Q: The target is Peptidase E, from the Bacteroidota/Chlorobiota group.

Target sequence: MINILTIISFLFAHKFYVSVSYIEYDNERKAIEVQKKIFFDDLEFVIKEKHNLSSFDILKSEKDTVDKYIESYLYENILFDIDGIKRKINYLGHEHLNGTINCYFEVLEVDKFENFLIKDTSLFSAFDSQENLIYLEMDNNLYTIRLKYPKTSEEIRLKH

Starting minibinder: MTLEERRAKRIQARADFLAYLKEKGLSEEQQKELLVKQQLGPDGDADNAIENSDEILKEYLKQ

This is the structural model for those sequences.
Amino acid sequence: MINILTIISFLFAHKFYVSVSYIEYDNERKAIEVQKKIFFDDLEFVIKEKHNLSSFDILKSEKDTVDKYIESYLYENILFDIDGIKRKINYLGHEHLNGTINCYFEVLEVDKFENFLIKDTSLFSAFDSQENLIYLEMDNNLYTIRLKYPKTSEEIRLKH
Amino acid sequence: MTLEERRAKRIQARADFLAYLKEKGLSEEQQKELLVKQQLGPDGDADNAIENSDEILKEYLKQ
Repeated sequence: MINILTIISFLFAHKFYVSVSYIEYDNERKAIEVQKKIFFDDLEFVIKEKHNLSSFDILKSEKDTVDKYIESYLYENILFDIDGIKRKINYLGHEHLNGTINCYFEVLEVDKFENFLIKDTSLFSAFDSQENLIYLEMDNNLYTIRLKYPKTSEEIRLKH
Repeated sequence: MTLEERRAKRIQARADFLAYLKEKGLSEEQQKELLVKQQLGPDGDADNAIENSDEILKEYLKQ
């Protein structure tokens, strides 16, 4: 009985379920550029569940196969709305960096804008405490967005 | 080191870093903030975070 309380305390140690997206506007390319960083095991889990895979190792699998899974997953969970117009993402690729999967994607043909809305439901279906942090840099201003179920989106009016 | 060992090392490094911060008395918000900065930041590196955790904490507390 004495050791049960100690064991229970140890077993309740929290893992933080969090992702981070770094977003910036590239005026020369007329593009919103995104780097989304996800712990490799969290992303692996949701891909396995979505496709009912018995065996999938996101670090071992062929790069093109992983890219297809990530692209599909991001397409289903992330939406940009710019000045009231819904925009789709253009997936560029990923890389494995020391425990994270860094996903690269963009929105093309974007003129300067005043209103930015992002919806991001990635990982919400798997982890009750998931928080998707978003940092938007535009015109030397930094905007911070925190999405946690049931909050799936946020709209920011940019400063000039 | 095999791929499976490398994989386990990544998971353990994250867990060890958080356990270290908890042992040092940081709040859950401080632990999350440092986890994000050191592992999900632009130059994030989970191995570096655990290997240099004393220096990282020292700099954090200086703010």

A: All structures and binding changes here are computed predictions, not measurements.

Q: Would Gln39Ile be a step backward for this binder?

A: No, the prediction is more like standing still. Gln39, on the binder's second helix, grazes the target's Phe39 and Thr100. Isoleucine packs against that phenylalanine, but with no evident benefit, so the starting design remains the baseline.

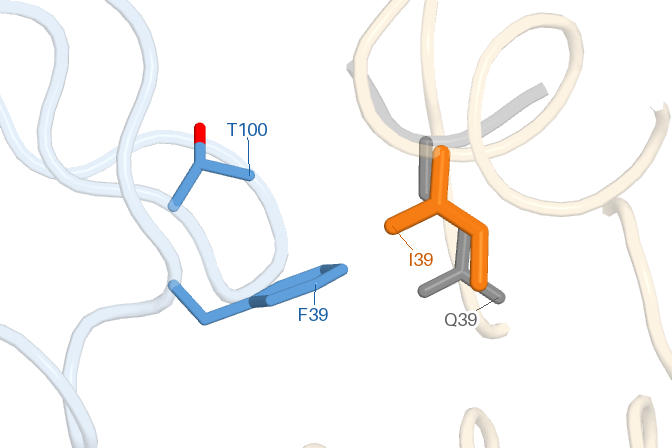
Gln39Ile near the target's Phe39 and Thr100, with the old side chain gray, the new one orange and target residues blue. Each close-up shows one of several predicted models, with close polar atoms joined by dashes; the discussion ignores those that don't recur across predictions.

Q: With Asp45Asn, would the complex be more or less stable?

A: Less stable, as modelled. Asp45, in a binder loop, hydrogen-bonds to the target's Asn98. Asparagine keeps the packing but loses the bond, and the binder's Arg10 stops packing there too. The carboxylate is probably the better acceptor.

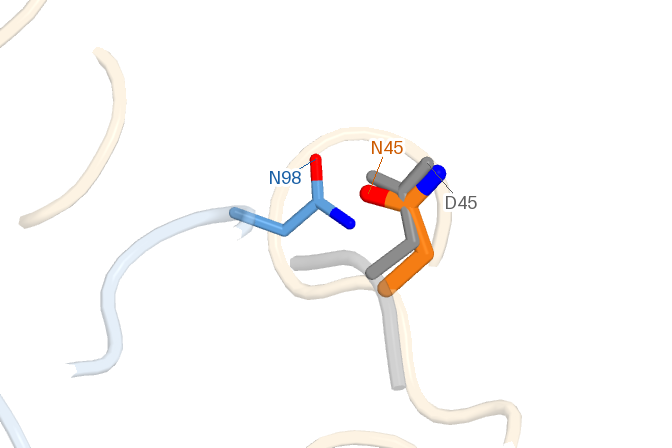
Asp45Asn beside the target's Asn98.

Q: Does Ile11Val + Gln31Glu + Leu40Ile leave binding unchanged?

A: No, predicted binding goes down and the binder shifts. Positions 11 and 31 lose the target's Phe40 and Phe16, respectively. Leu40 lies against the target's Val18, Val20, Lys37 and Phe39, whereas isoleucine only brushes Lys37. Its earlier branching may fit poorly, but no single mutation can be blamed.

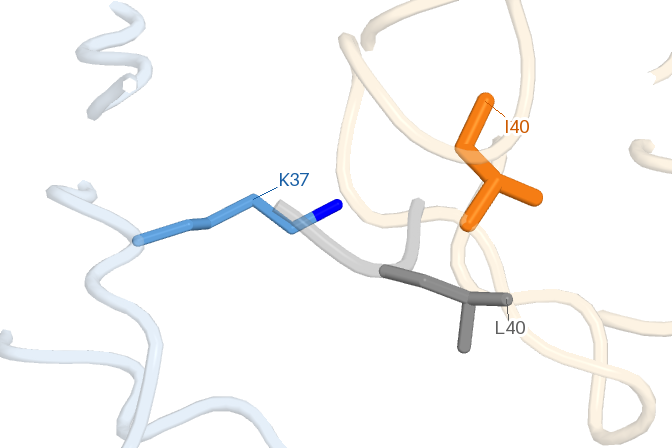
Leu40Ile near the target's Lys37, with the old binder laid onto the new pose.

Q: Which way does Leu3Ile + Arg10Glu + Asp47Glu shift affinity?

A: Sharply upward in the prediction, making this the baseline. On the first helix, Ile3 adds the target's Leu59 to its Lys60 contact. Glu10 trades arginine's hydrogen bond to the target's Asn98 for bonds to His96 and the Gly99 backbone. Glu47 makes no lasting contact, while the binder's Glu4 gains a salt bridge to Lys60. This variant alone cannot divide the credit.

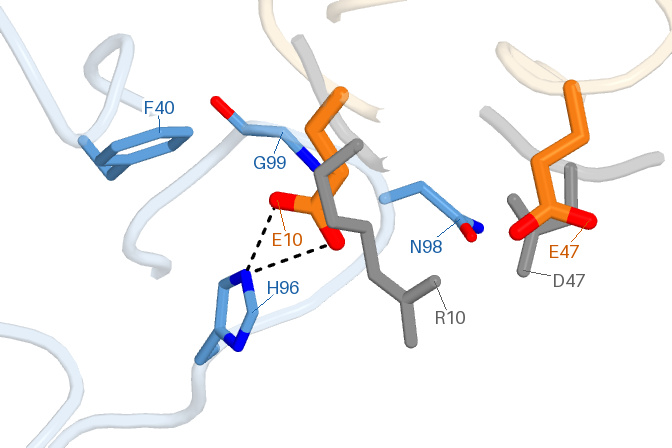
Arg10Glu and Asp47Glu with the target's Phe40, His96, Asn98 and Gly99.

Q: Would Glu4Asp + Arg14Ala + Glu23Leu set the binder back?

A: Yes, predicted binding worsens greatly, and no reliable placement emerges. In the baseline, Glu4 pairs with the target's Lys60, Arg14 pairs with its Asp41 and rests on its Phe39, and Glu23 has no regular partner. Alanine cannot form that salt bridge, though the other mutations may also contribute.

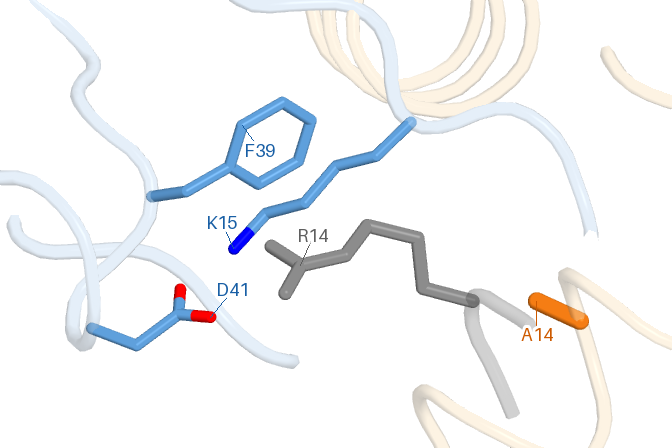
Arg14Ala laid onto the earlier pose, with the target's Lys15, Phe39 and Asp41.

Q: Would Ile3Gln + Leu35Met + Leu40Trp make the complex more or less stable?

A: Much less stable, by prediction. Gln3 keeps the same neighbors, but Met35 holds only the target's Phe16, losing Phe39. Trp40 reaches the target's Thr100 while giving up Val18 and a backbone hydrogen bond to Tyr22. Other second-helix contacts also vanish, so the bulky ring may disturb the helix's fit, although its effect is not isolated.

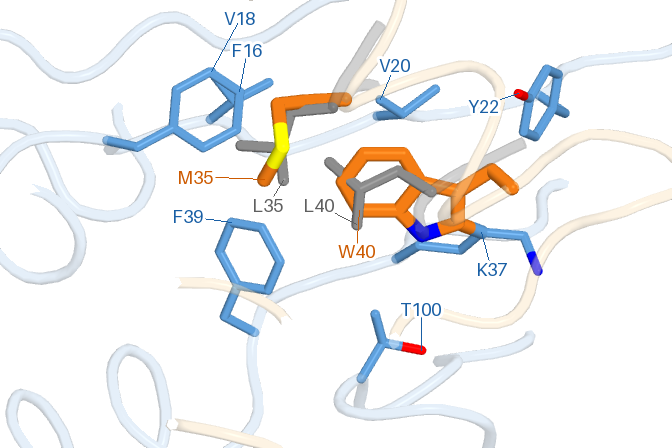
Leu40Trp and Leu35Met with the target's Phe16, Val18, Val20, Tyr22, Lys37, Phe39 and Thr100.

Q: Does Arg14Leu leave binding as it is?

A: No, computed binding falls steeply, with no dependable pose. Leucine could offer a nonpolar surface to the target's Phe39 but no charge to its Asp41, which suggests that the salt bridge is an anchor.

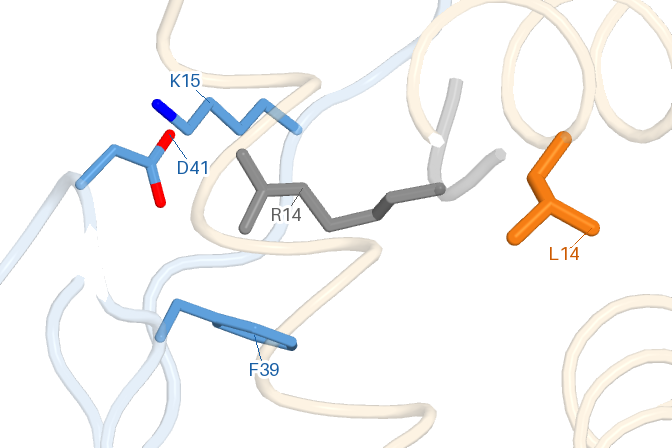
Arg14Leu laid onto the earlier pose, with the target's Lys15, Phe39 and Asp41.

Q: In which direction does Glu29Ser move affinity?

A: Neither; predicted affinity is about the same, and the baseline stays. The second helix loses its salt bridge to the target's Arg146, while the binder's Lys32 picks up packing on Val18. The bridge appears dispensable.

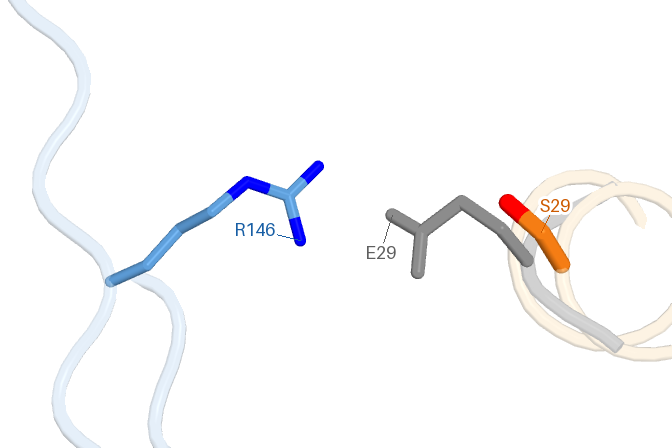
Glu29Ser near the target's Arg146.

Q: Would Glu10Leu be a step backward?

A: Yes, a large one in the prediction. Leucine's side chain cannot accept hydrogen bonds from the target's His96 or Gly99 backbone. The binder adopts a different pose, with Leu10 against the target's Tyr22, so those bonds may help set its orientation.

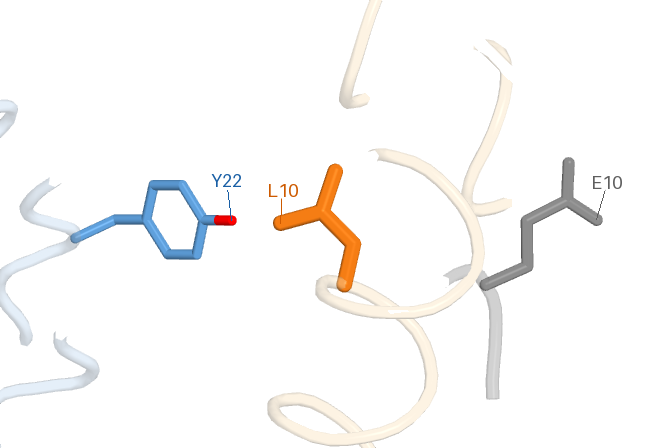
Glu10Leu near the target's Tyr22, with the old binder laid onto the new pose.

Q: If Glu10Arg went in, would the complex gain or lose stability?

A: It is expected to lose stability. The restored arginine touches the target's Asn98 and Gly99 but lacks both hydrogen bonds and the Phe40 packing, and the binder's Arg6 leaves His96. This isolates Glu10 as a contributor to the earlier gain.

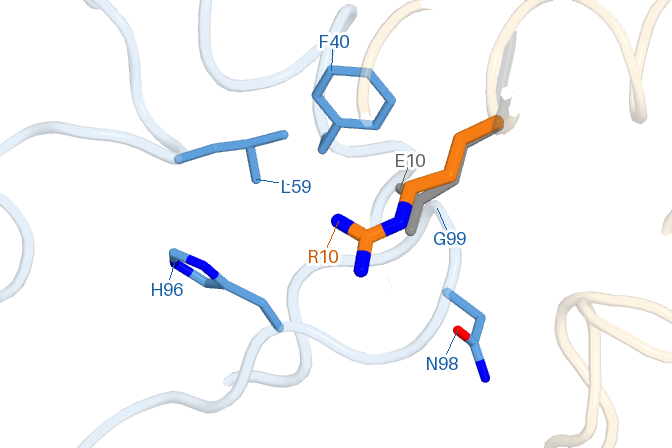
Glu10Arg with the target's Phe40, Leu59, His96, Asn98 and Gly99.

Q: Does Gln39Ile leave binding unchanged on the current baseline?

A: No, predicted binding goes up, and the mutation is carried forward. Isoleucine again packs on the target's Phe39, but now the binder's Asp45 packs on Asn98, and Ala46 and Glu47 make backbone hydrogen bonds with it. The benefit seems to depend on the surrounding sequence.

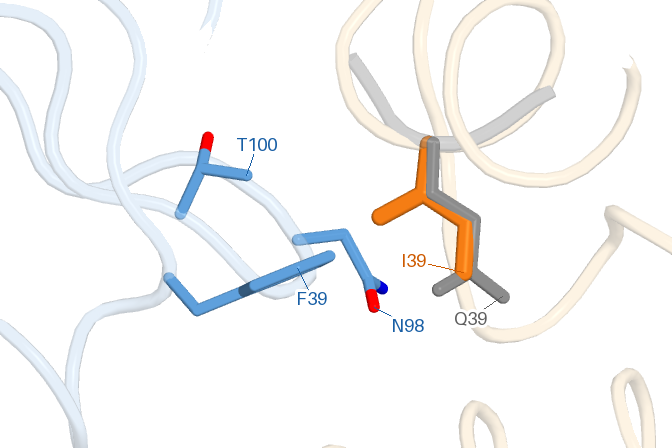
Gln39Ile with the target's Phe39, Asn98 and Thr100.

Q: Which way would Gly44Asn take affinity?

A: Downward, according to the prediction. Gly44, in the binder's loop, only skims the target's Asn98. Asn44 gains a backbone hydrogen bond to it, but Ala46 and Glu47 lose their bonds. Glycine's flexibility may let the loop position them.

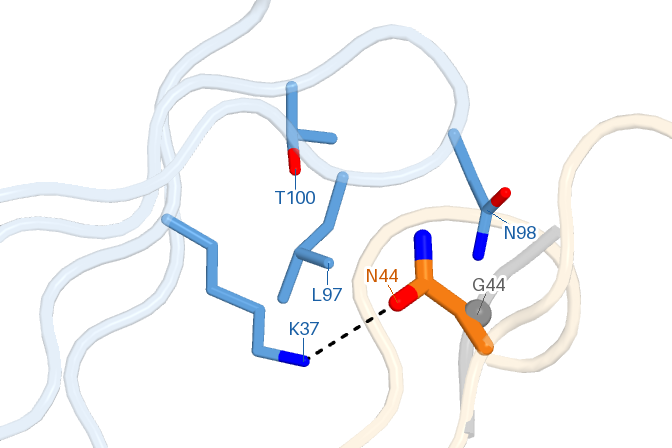
Gly44Asn with the target's Lys37, Leu97, Asn98 and Thr100.

Q: With Ile39 in place, would Glu10Arg be a setback?

A: Yes, modelled binding worsens greatly. The bonds to the target's His96 and Gly99 disappear again, and now so do those from the binder's Ala46 and Glu47 to Asn98. Glutamate probably supports this whole network.

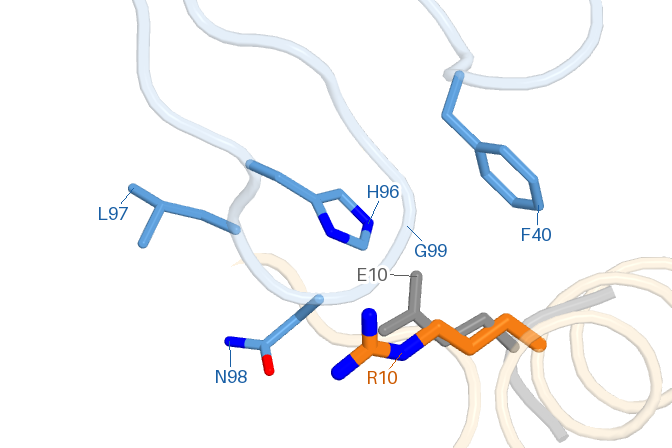
Glu10Arg with the target's Phe40, His96, Leu97, Asn98 and Gly99.

Q: Would Lys32Phe give a more or less stable complex?

A: A more stable one, as computed, and it becomes the baseline. Lys32, on the second helix, touches the target's Phe16 and pairs with Glu131, but sits near the like-charged Arg146. Phenylalanine packs on all three, plus Val18 and Leu133. Broader packing and relief from repulsion probably outweigh the lost salt bridge.

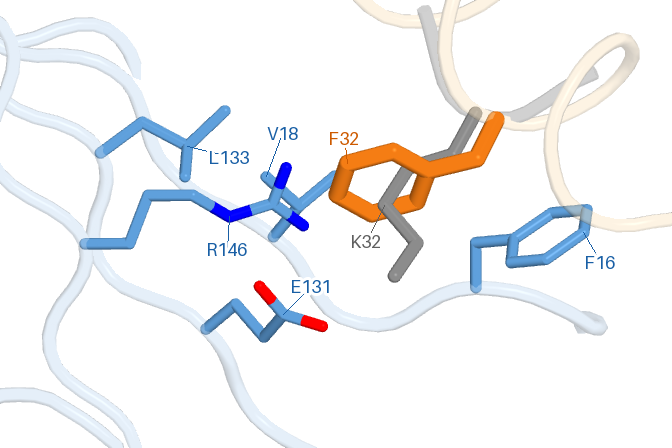
Lys32Phe with the target's Phe16, Val18, Glu131, Leu133 and Arg146.

Q: Is binding unchanged by Glu4Ala + Glu28Asp + Ala46Lys?

A: No, it is predicted to go far down. Ala4 loses the salt bridge to the target's Lys60. The shorter Asp28 still pairs with the target's Lys15 but no longer packs on it. Lys46 and Glu47 lack the hydrogen bonds to Asn98. The binder's Arg14 gains contacts, evidently too little to compensate, and the individual costs cannot be separated.

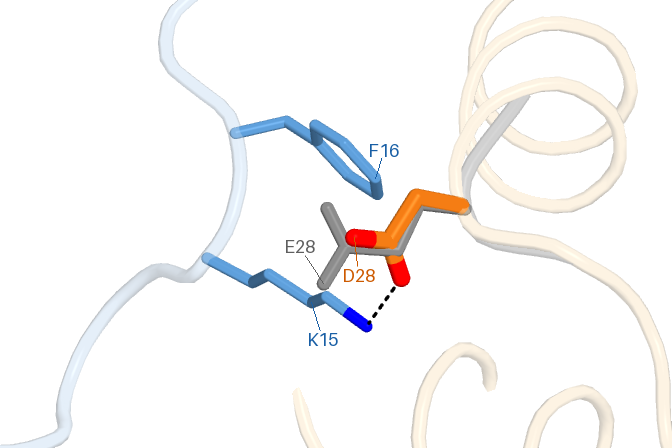
Glu28Asp with the target's Lys15 and Phe16.

Q: In which direction does Arg14Asn shift affinity?

A: Steeply downward in the model. Asparagine still touches the target's Phe39 but loses His14 and the Asp41 salt bridge, and the binder's Glu47 loses its bonds to Asn98. Polarity alone seems no substitute for arginine's reach and charge.

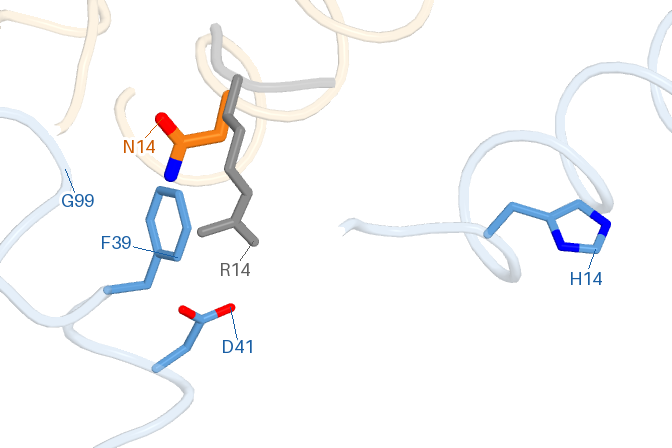
Arg14Asn with the target's His14, Phe39, Asp41 and Gly99.

Q: Which design comes out best?

A: The one carrying Leu3Ile + Arg10Glu + Lys32Phe + Gln39Ile + Asp47Glu, predicted to bind far better than the start, with a confidently modelled interface.

Its sequence: MTIEERRAKEIQARADFLAYLKEKGLSEEQQFELLVKQILGPDGDAENAIENSDEILKEYLKQ

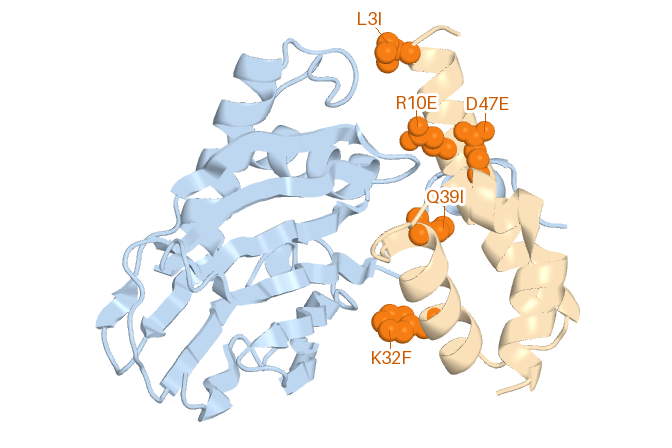
The final complex, with the target pale blue, the binder pale orange and side chains that differ from the start as orange spheres.

Q: What does this target want from a binder?

A: On the first helix, the predictions favor Glu10 accepting hydrogen bonds from the target's His96 and Gly99, and a long, positive Arg14 facing its Asp41. Salt bridges from Glu4 to the target's Lys60, and from Arg7 to its Glu44 and Asp57, accompany these, though neither position is tested alone.

On the second helix, they favor nonpolar side chains: Phe32, Leu35, Val36, Ile39 and Leu40 cover the patch around the target's Phe16, Val18, Phe39 and Leu133. Beyond it, Gly44 and Asp45 are preferred, with Ala46 and Glu47 hydrogen-bonding to the target's Asn98.

They argue against leucine or arginine at binder position 10, losing the charge at 14, and asparagine at 44 or 45. Replacing Leu40 also looks risky, although that evidence comes only from combined mutations.